Side-chain replacements in a nanobody against Csx16

The surface this nanobody covers is a stretch of β-strands, bordered by helices and loops, on the CRISPR-associated protein Csx16 from Pseudomonadota. Every structure here is computed rather than measured, as is every verdict on whether binding rises, falls or holds.

Target: MTVWFVSRHEGALAWIRQQPQWRIDRFVAHLDINEIAAGDTVLGTLPVHLAAQVCEKGAAFYFLQIQQPQERRGSEYSADEMAQIGARLQRFDVREISDE

Starting nanobody: ELQLVESGGGLVQAGGSLTVSCAASGFTFSDYFMGWSRQAPGKERELVAGIDSGGRTMYADTVKGRFTISRDNAKNTLYLQMNSLKPEDTAMYYCARITIVSATPGPNIYWGQGTQVTVSG

This is the structural model for those sequences.
């Protein structure tokens, strides 16, 4: 069972390394859904369609959230700044729904 | 010009149901990942449900199976049906427009003013 962290953002990468409750096996900029197996855990920021595929495969998905002030959008957060803006991982079940 | 206006909040007994809605204007509603966040007294705001332009939904574990998010793109309206309500669901509920971009550490979220949901009992 593999724990993945998916992010291109250096501050997010530094921040997750400072979280003692998480031990990350693989760091990737892009998720290759074909490498994800049932029982894996995927953390970070994904397009919703990939998050749905992660959950469909029987892996857990944790969405990285921040409490960002609207004035400061984008770009350059250090790990300390990530903690100050309330960065957190929250588990979500992501499903594709048909409106038939 | 961008506006998210929530409505439908109120007082409800534990075990009851309530639907909140959000009227959106000032942007192309059908293109966006939309969601509902909530903030209970003394706690940080948390995203509890989301729905993308393609109809994929996501739910926090705390509400999965009890809450249903939906959207009506013709009416620019987002809905949250809340069933089996618990006192722990008492919070201000915010409509959220969510943008996921590679240049940020997490999603950018724009919130409305919120509607209060209070669950007694």
């Amino acid at each position: 069972m593999t724990v993945w962290f998916v992010s291109r953002h250096e501050g997010a990468l530094a921040w997750i390394r400072q979280q003692p409750q998480w031990r990350i096996d693989r760091f990737v900029a892009h998720l290759d859904i074909n490498e994800i197996a049932a029982g894996d855990t995927v953390l970070g920021t994904l397009p919703v369609h990939l998050a749905a595929q992660v959950c469909e495969k029987g892996a857990a998905f944790y969405f990285l959230q921040i409490q960002q002030p609207q004035e400061r959008r984008g770009s350059e957060y250090s790990a300390d700044e990530m903690a100050q803006i309330g960065a957190r991982l929250q588990r979500f079940d992501v499903r594709e729904i048909s409106d038939e | 010009e961008l506006q998210l206006v929530e409505s439908g909040g109120g007082l409800v007994q534990a075990g009851g149901s309530l639907t909140v809605s959000c009227a959106a204007s000032g942007f192309t509603f059908s293109d966006y990942f939309m969601g509902w966040s909530r903030q209970a007294p003394g706690k940080e705001r948390e995203l509890v449900a989301g729905i993308d332009s393609g109809g994929r939904t996501m739910y926090a574990d705390t509400v999965k199976g009890r809450f249903t998010i939906s959207r009506d793109n013709a009416k620019n309206t987002l809905y949250l049906q809340m069933n089996s309500l618990k006192p722990e669901d008492t919070a201000m509920y915010y409509c959220a427009r969510i943008t996921i971009v590679s240049a940020t550490p997490g999603p950018n979220i724009y919130w409305g003013q919120g509607t209060q949901v209070t669950v007694s009992g």

Numbering runs sequentially along each chain, with no antibody scheme. Each design makes replacements in the reference, the best nanobody so far.

Design 1. In CDR2, R56 forms a salt bridge with target E96, and T57 rests on target I97. In CDR3, P105 touches target H9, Y77 and M82. Is there any binding benefit from R to Y at position 56, T to V at position 57 and P to L at position 105? Prediction: No benefit, no harm, so the reference stays. Y56 loses the salt bridge but adds target A52 and R95, V57 keeps threonine's contacts, and L105 touches only target S75. Gains and losses may cancel.

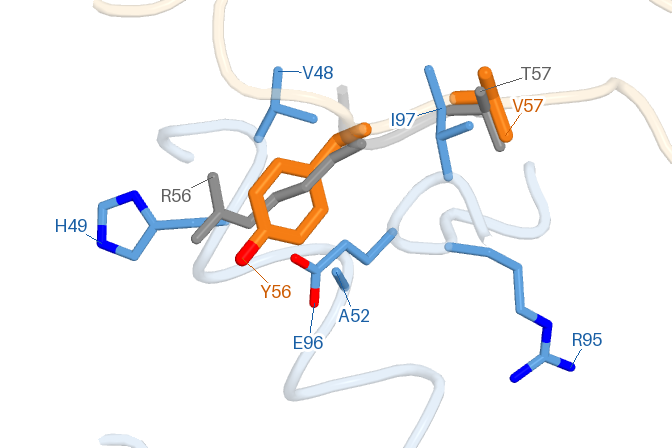
R to Y at position 56 and T to V at position 57, old side chains gray and new orange, with target residues including V48, E96 and I97 in blue. Dashes in these pictures mark polar contacts in a single prediction; only those that persist from model to model count as bonds in the text.

Design 2. Besides its salt bridge, R56 touches target V48 and H49, while P107 lies against target F63. Do R to Y at position 56 and P to Y at position 107 tighten or loosen the complex? Prediction: They tighten it, and this becomes the reference. Y56 spreads over target V48, H49, A52 and E96. Y107 meets target T45 and F63 and hydrogen-bonds to the backbone of L46, L64 and I66. Either ring may help by covering more surface.

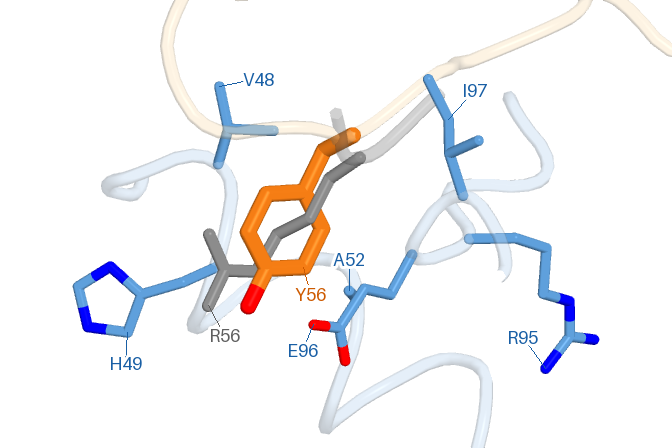
R to Y at position 56, beside target V48, H49, A52 and E96.

Design 3. F33, in CDR1, leans on target V48. Would F to I at position 33 strengthen the grip? Prediction: No, it weakens it greatly. The nanobody cannot be placed reliably, so its new contacts are unknown. Perhaps branched isoleucine cannot fill the space of a flat ring.

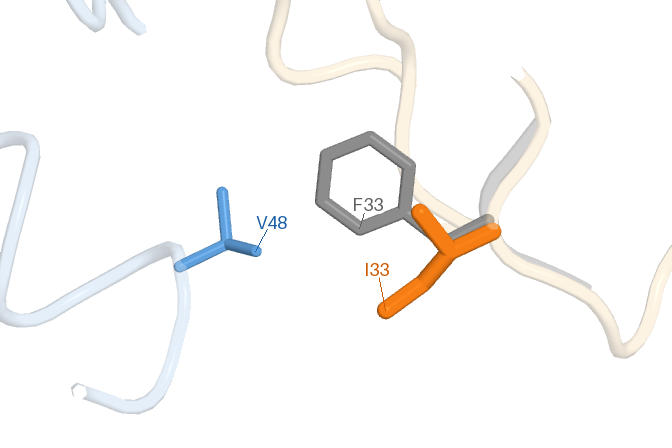
F to I at position 33, overlaid on the reference pose near target V48.

Design 4. M58 nestles among target F63, F92 and V94, and G106 grazes target T45 and L64. Which label fits M to T at position 58 with G to T at position 106: beneficial, detrimental or neutral? Prediction: Strongly detrimental. No dependable pose emerges. Threonine may be too short and polar for methionine's hydrophobic patch, or it may crowd the loop at 106.

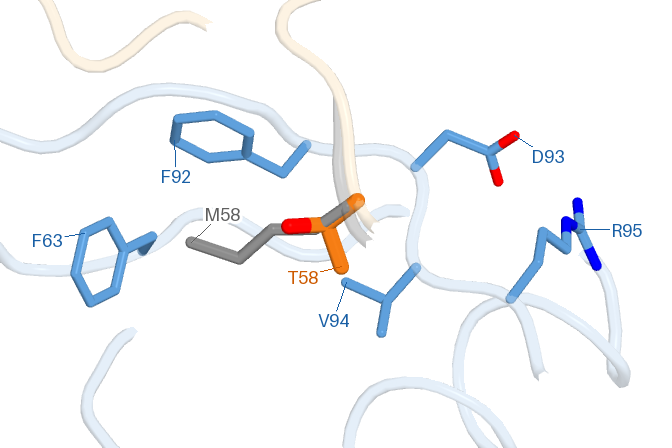
M to T at position 58, overlaid on the reference pose near target F63, F92 and V94.

Design 5. T57 pairs its backbone with target R95 and touches target I97. Would the nanobody bind better or worse after T to V at position 57 alone? Prediction: Better, making this the reference. V57 keeps both contacts, and some packing elsewhere disappears, so the contacts do not explain the gain.

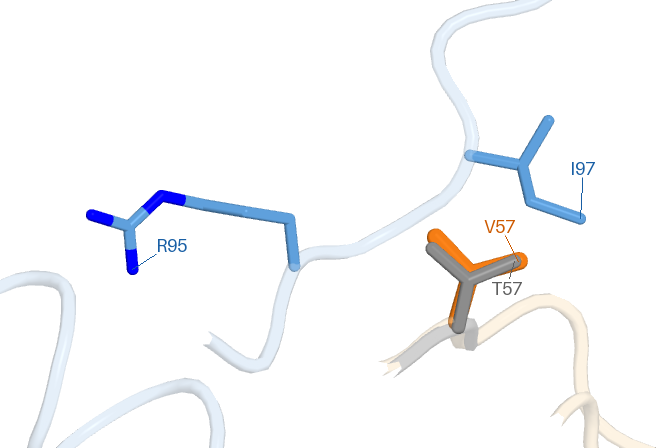
T to V at position 57, beside target R95 and I97.

Design 6. F33 now touches target V48 and F63, while I100 brushes target T45 and L46. With F to S at position 33 and I to V at position 100, does the nanobody bind less or more avidly? Prediction: Far less avidly. V100 reaches target T45, but S33 has no lasting partner. Together with design 3, this suggests that the ring at 33 matters.

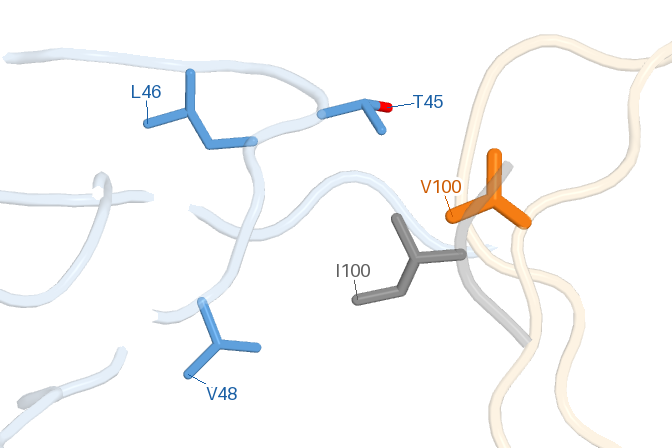
I to V at position 100, near target T45, L46 and V48.

Design 7. Y59 and S102 hydrogen-bond through their backbones to target D93 and H9, respectively. Any binding benefit from Y to F at position 59 and S to R at position 102? Prediction: Neither benefit nor harm, and the reference stands. Both bonds survive, probably because neither requires a particular side chain.

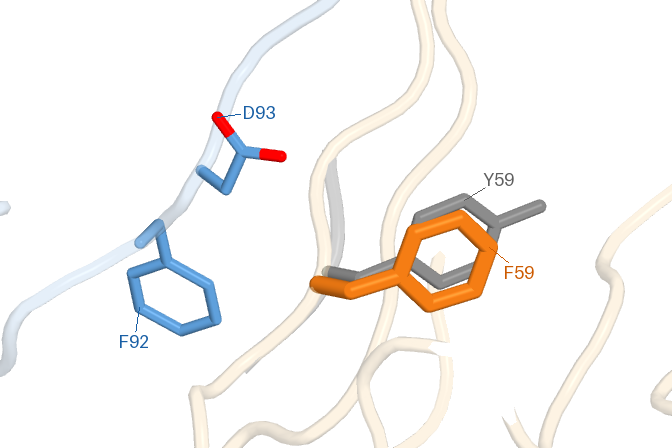
Y to F at position 59, beside target F92 and D93.

Design 8. I51 touches target I97, Y107 covers target T45 and F63, and I109 has no regular partner. Do I to V at position 51, Y to A at position 107 and I to E at position 109 tighten or loosen the complex? Prediction: They tighten it, and all three enter the reference. V51 only skims target I97, while A107 and E109 meet target Q68. Binder I100 gains target F63, and binder A103 gains target S7. CDR3 seems to settle differently, though no single replacement can take the credit.

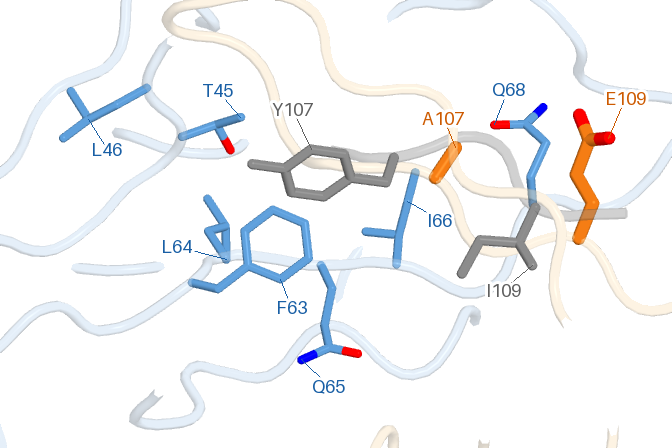
Y to A at position 107 and I to E at position 109, near target T45, F63 and Q68.

Design 9. I100 rests on target F63, and A103 makes backbone hydrogen bonds to target S7, R8 and T45. Would I to F at position 100 and A to E at position 103 strengthen the grip? Prediction: No, binding stays roughly level, and neither is kept. F100 adds target P47, V48, A51 and F61, while E103 trades the backbone bonds for a salt bridge with target R8. Broader packing may offset the lost bonds.

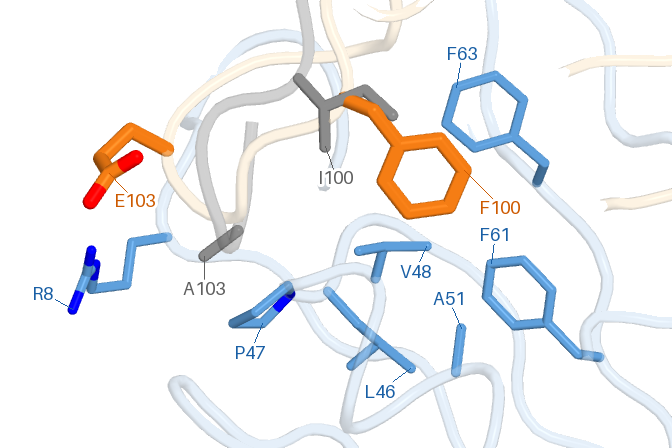
I to F at position 100 and A to E at position 103, near target R8, V48 and F63.

Design 10. Consider I100 again, against target F63. Is I to E at position 100 beneficial, detrimental or neutral? Prediction: Detrimental. E100 finds no stable contact, the nanobody shifts, and its A103 loses bonds to target S7 and R8. A charge probably suits this hydrophobic spot poorly.

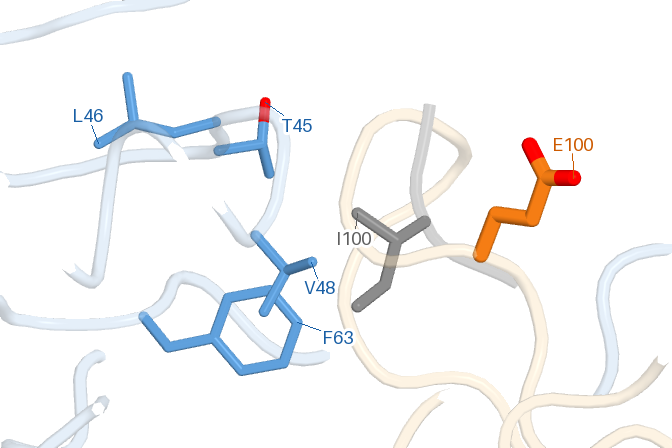
I to E at position 100, near target V48 and F63.

Design 11. S102 touches target P47, G106 pairs with the backbone of target L64 and I66, and A107 meets target Q68. Is binding better or worse after S to L at position 102, G to D at position 106 and A to S at position 107? Prediction: Much worse. L102 merely grazes target T45, D106 and S107 disengage, and binder N108 loses its backbone bonds. The loop's lost pairing with the target strand is a likely cause.

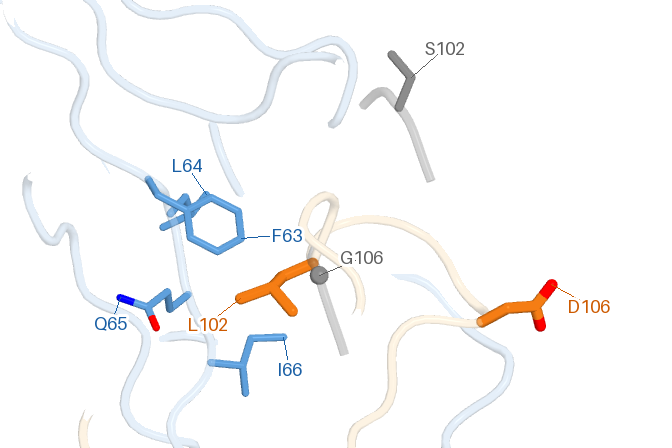
S to L at position 102 and G to D at position 106, near target L64 and I66, with the old binder overlaid on the new pose.

Design 12. G55 bonds backbone to backbone with target I97. Can you tell me whether G to S at position 55 makes the nanobody bind less or more avidly? Prediction: About equally avidly, so glycine stays. S55 keeps the bond, suggesting room for a small side chain.

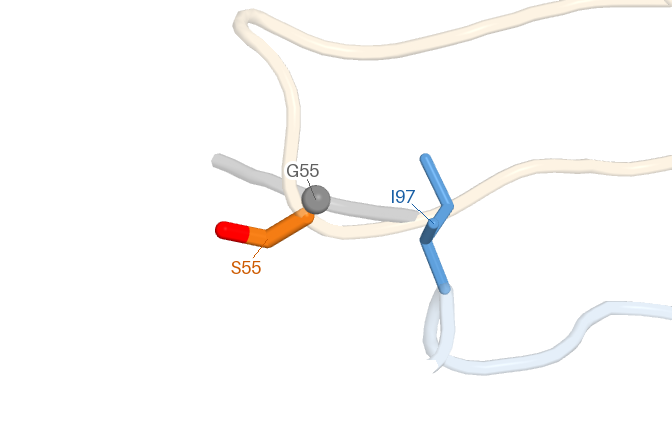
G to S at position 55, beside target I97.

Design 13. V57 lies along target R95 and I97, and A103 against target S7, R8 and T45. Any binding benefit from V to F at position 57 and A to Q at position 103? Prediction: None. The pair is a liability. F57 keeps valine's contacts, while Q103 gains a hydrogen bond to target H30 but loses the one to target T45. Extra bulk at either site may be responsible.

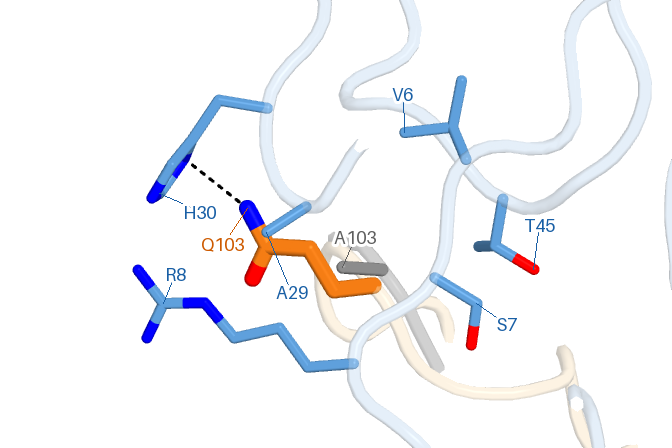
A to Q at position 103, near target S7, R8, H30 and T45.

Design 14. Backbone bonds join Y59 to target D93, G106 to target L64 and I66, and N108 to target I66 and Q68. N108 also hydrogen-bonds to target Q65. Do Y to H at position 59, G to F at position 106 and N to S at position 108 tighten or loosen the complex? Prediction: They loosen it. H59 and F106 keep their bonds, but S108 loses asparagine's. F106 reaches target F63 as binder I100 leaves it. Either disturbance could matter.

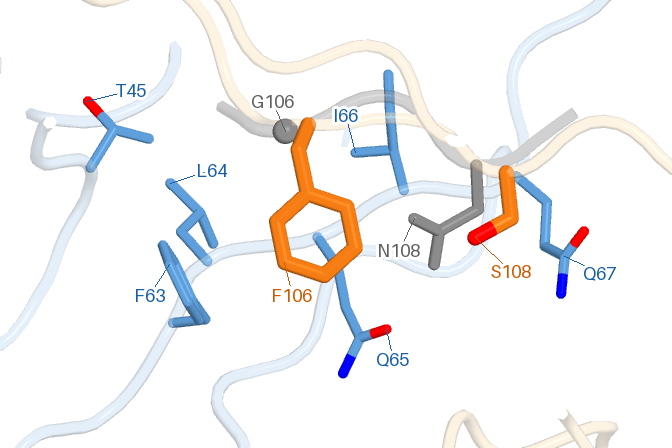
G to F at position 106 and N to S at position 108, along target F63 to Q67.

Design 15. I98 brushes target F63, while G106 and N108 pair with the target backbone between L64 and Q68. Would I to M at position 98, G to Y at position 106 and N to W at position 108 strengthen the grip? Prediction: No, it weakens it sharply. M98 changes little, but the bonds to target L64 and Q65 vanish. Both new rings press on target F63, apparently displacing binder L47 and I100.

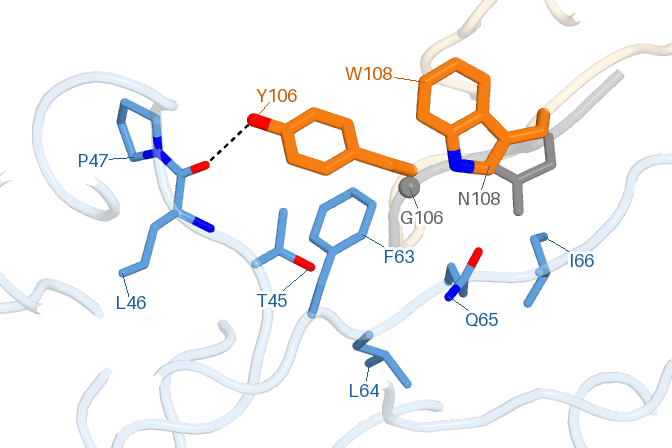
G to Y at position 106 and N to W at position 108, near target T45, F63 and I66.

Design 16. Y56 covers target V48, H49, A52 and E96, Y59 pairs with target D93, and A107 touches target Q68. How would you label Y to A at position 56, Y to V at position 59 and A to I at position 107: beneficial, detrimental or neutral? Prediction: Detrimental. V59 keeps its bond and I107 adds target I66, but A56 retains only target E96. Uncovering the target helix is a plausible cost.

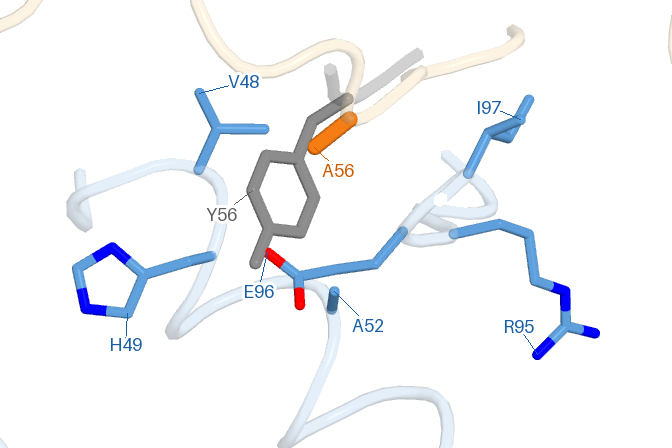
Y to A at position 56, near target V48, H49, A52 and E96.

Design 17. V57 bonds to the backbone of target R95 and rests on target I97. Is binding better or worse after V to T at position 57? Prediction: Neither, it should be similar, and valine stays. T57 makes the same contacts, so valine's advantage in design 5 seems to depend on the surrounding sequence.

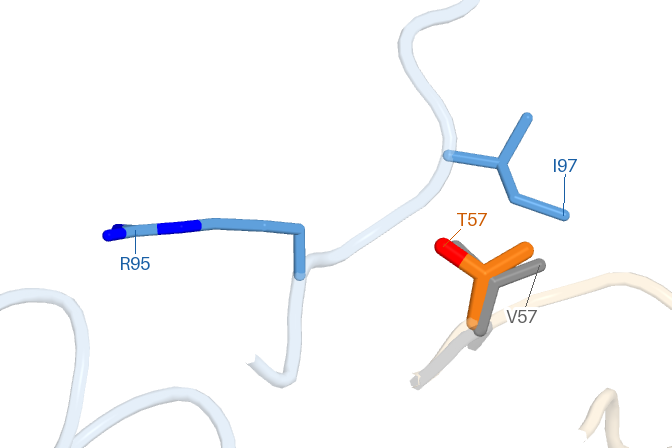
V to T at position 57, beside target R95 and I97.

The best overall is design 8, predicted to bind far better than the start. It carries the new residues V51, Y56, V57, A107 and E109.

Final nanobody: ELQLVESGGGLVQAGGSLTVSCAASGFTFSDYFMGWSRQAPGKERELVAGVDSGGYVMYADTVKGRFTISRDNAKNTLYLQMNSLKPEDTAMYYCARITIVSATPGANEYWGQGTQVTVSG

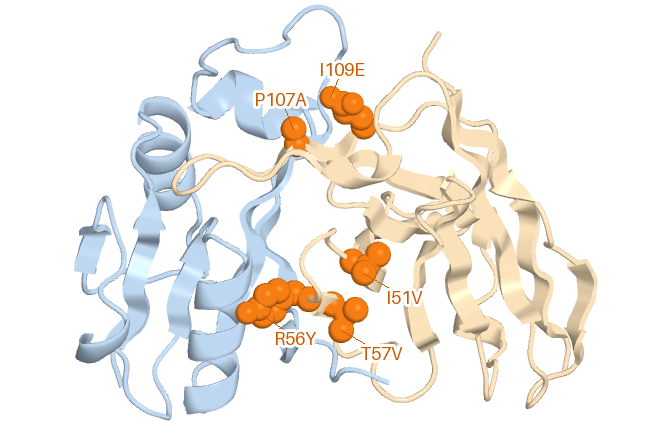
The final complex, with the target pale blue, the nanobody pale orange and side chains that differ from the start as orange spheres.

What, then, does Csx16 want from a binder? The predictions favor hydrophobic cover for target V48, F63, F92 and V94, supplied by an aromatic ring at binder position 33, framework L47, a long nonpolar side chain at 58 and a hydrophobic one at 100. They also favor tyrosine at 56, against the target helix.

Backbone hydrogen bonds carry much of the rest. Binder positions 55, 57 and 59 pair with target I97, R95 and D93 and tolerate conservative replacements. In CDR3, the predictions favor compact A103, G106 and A107, with N108 bonding along the target strand. They argue against removing the ring at 33, placing a negative charge at 100, or crowding 106 and 108, where added contacts can come at the expense of existing ones.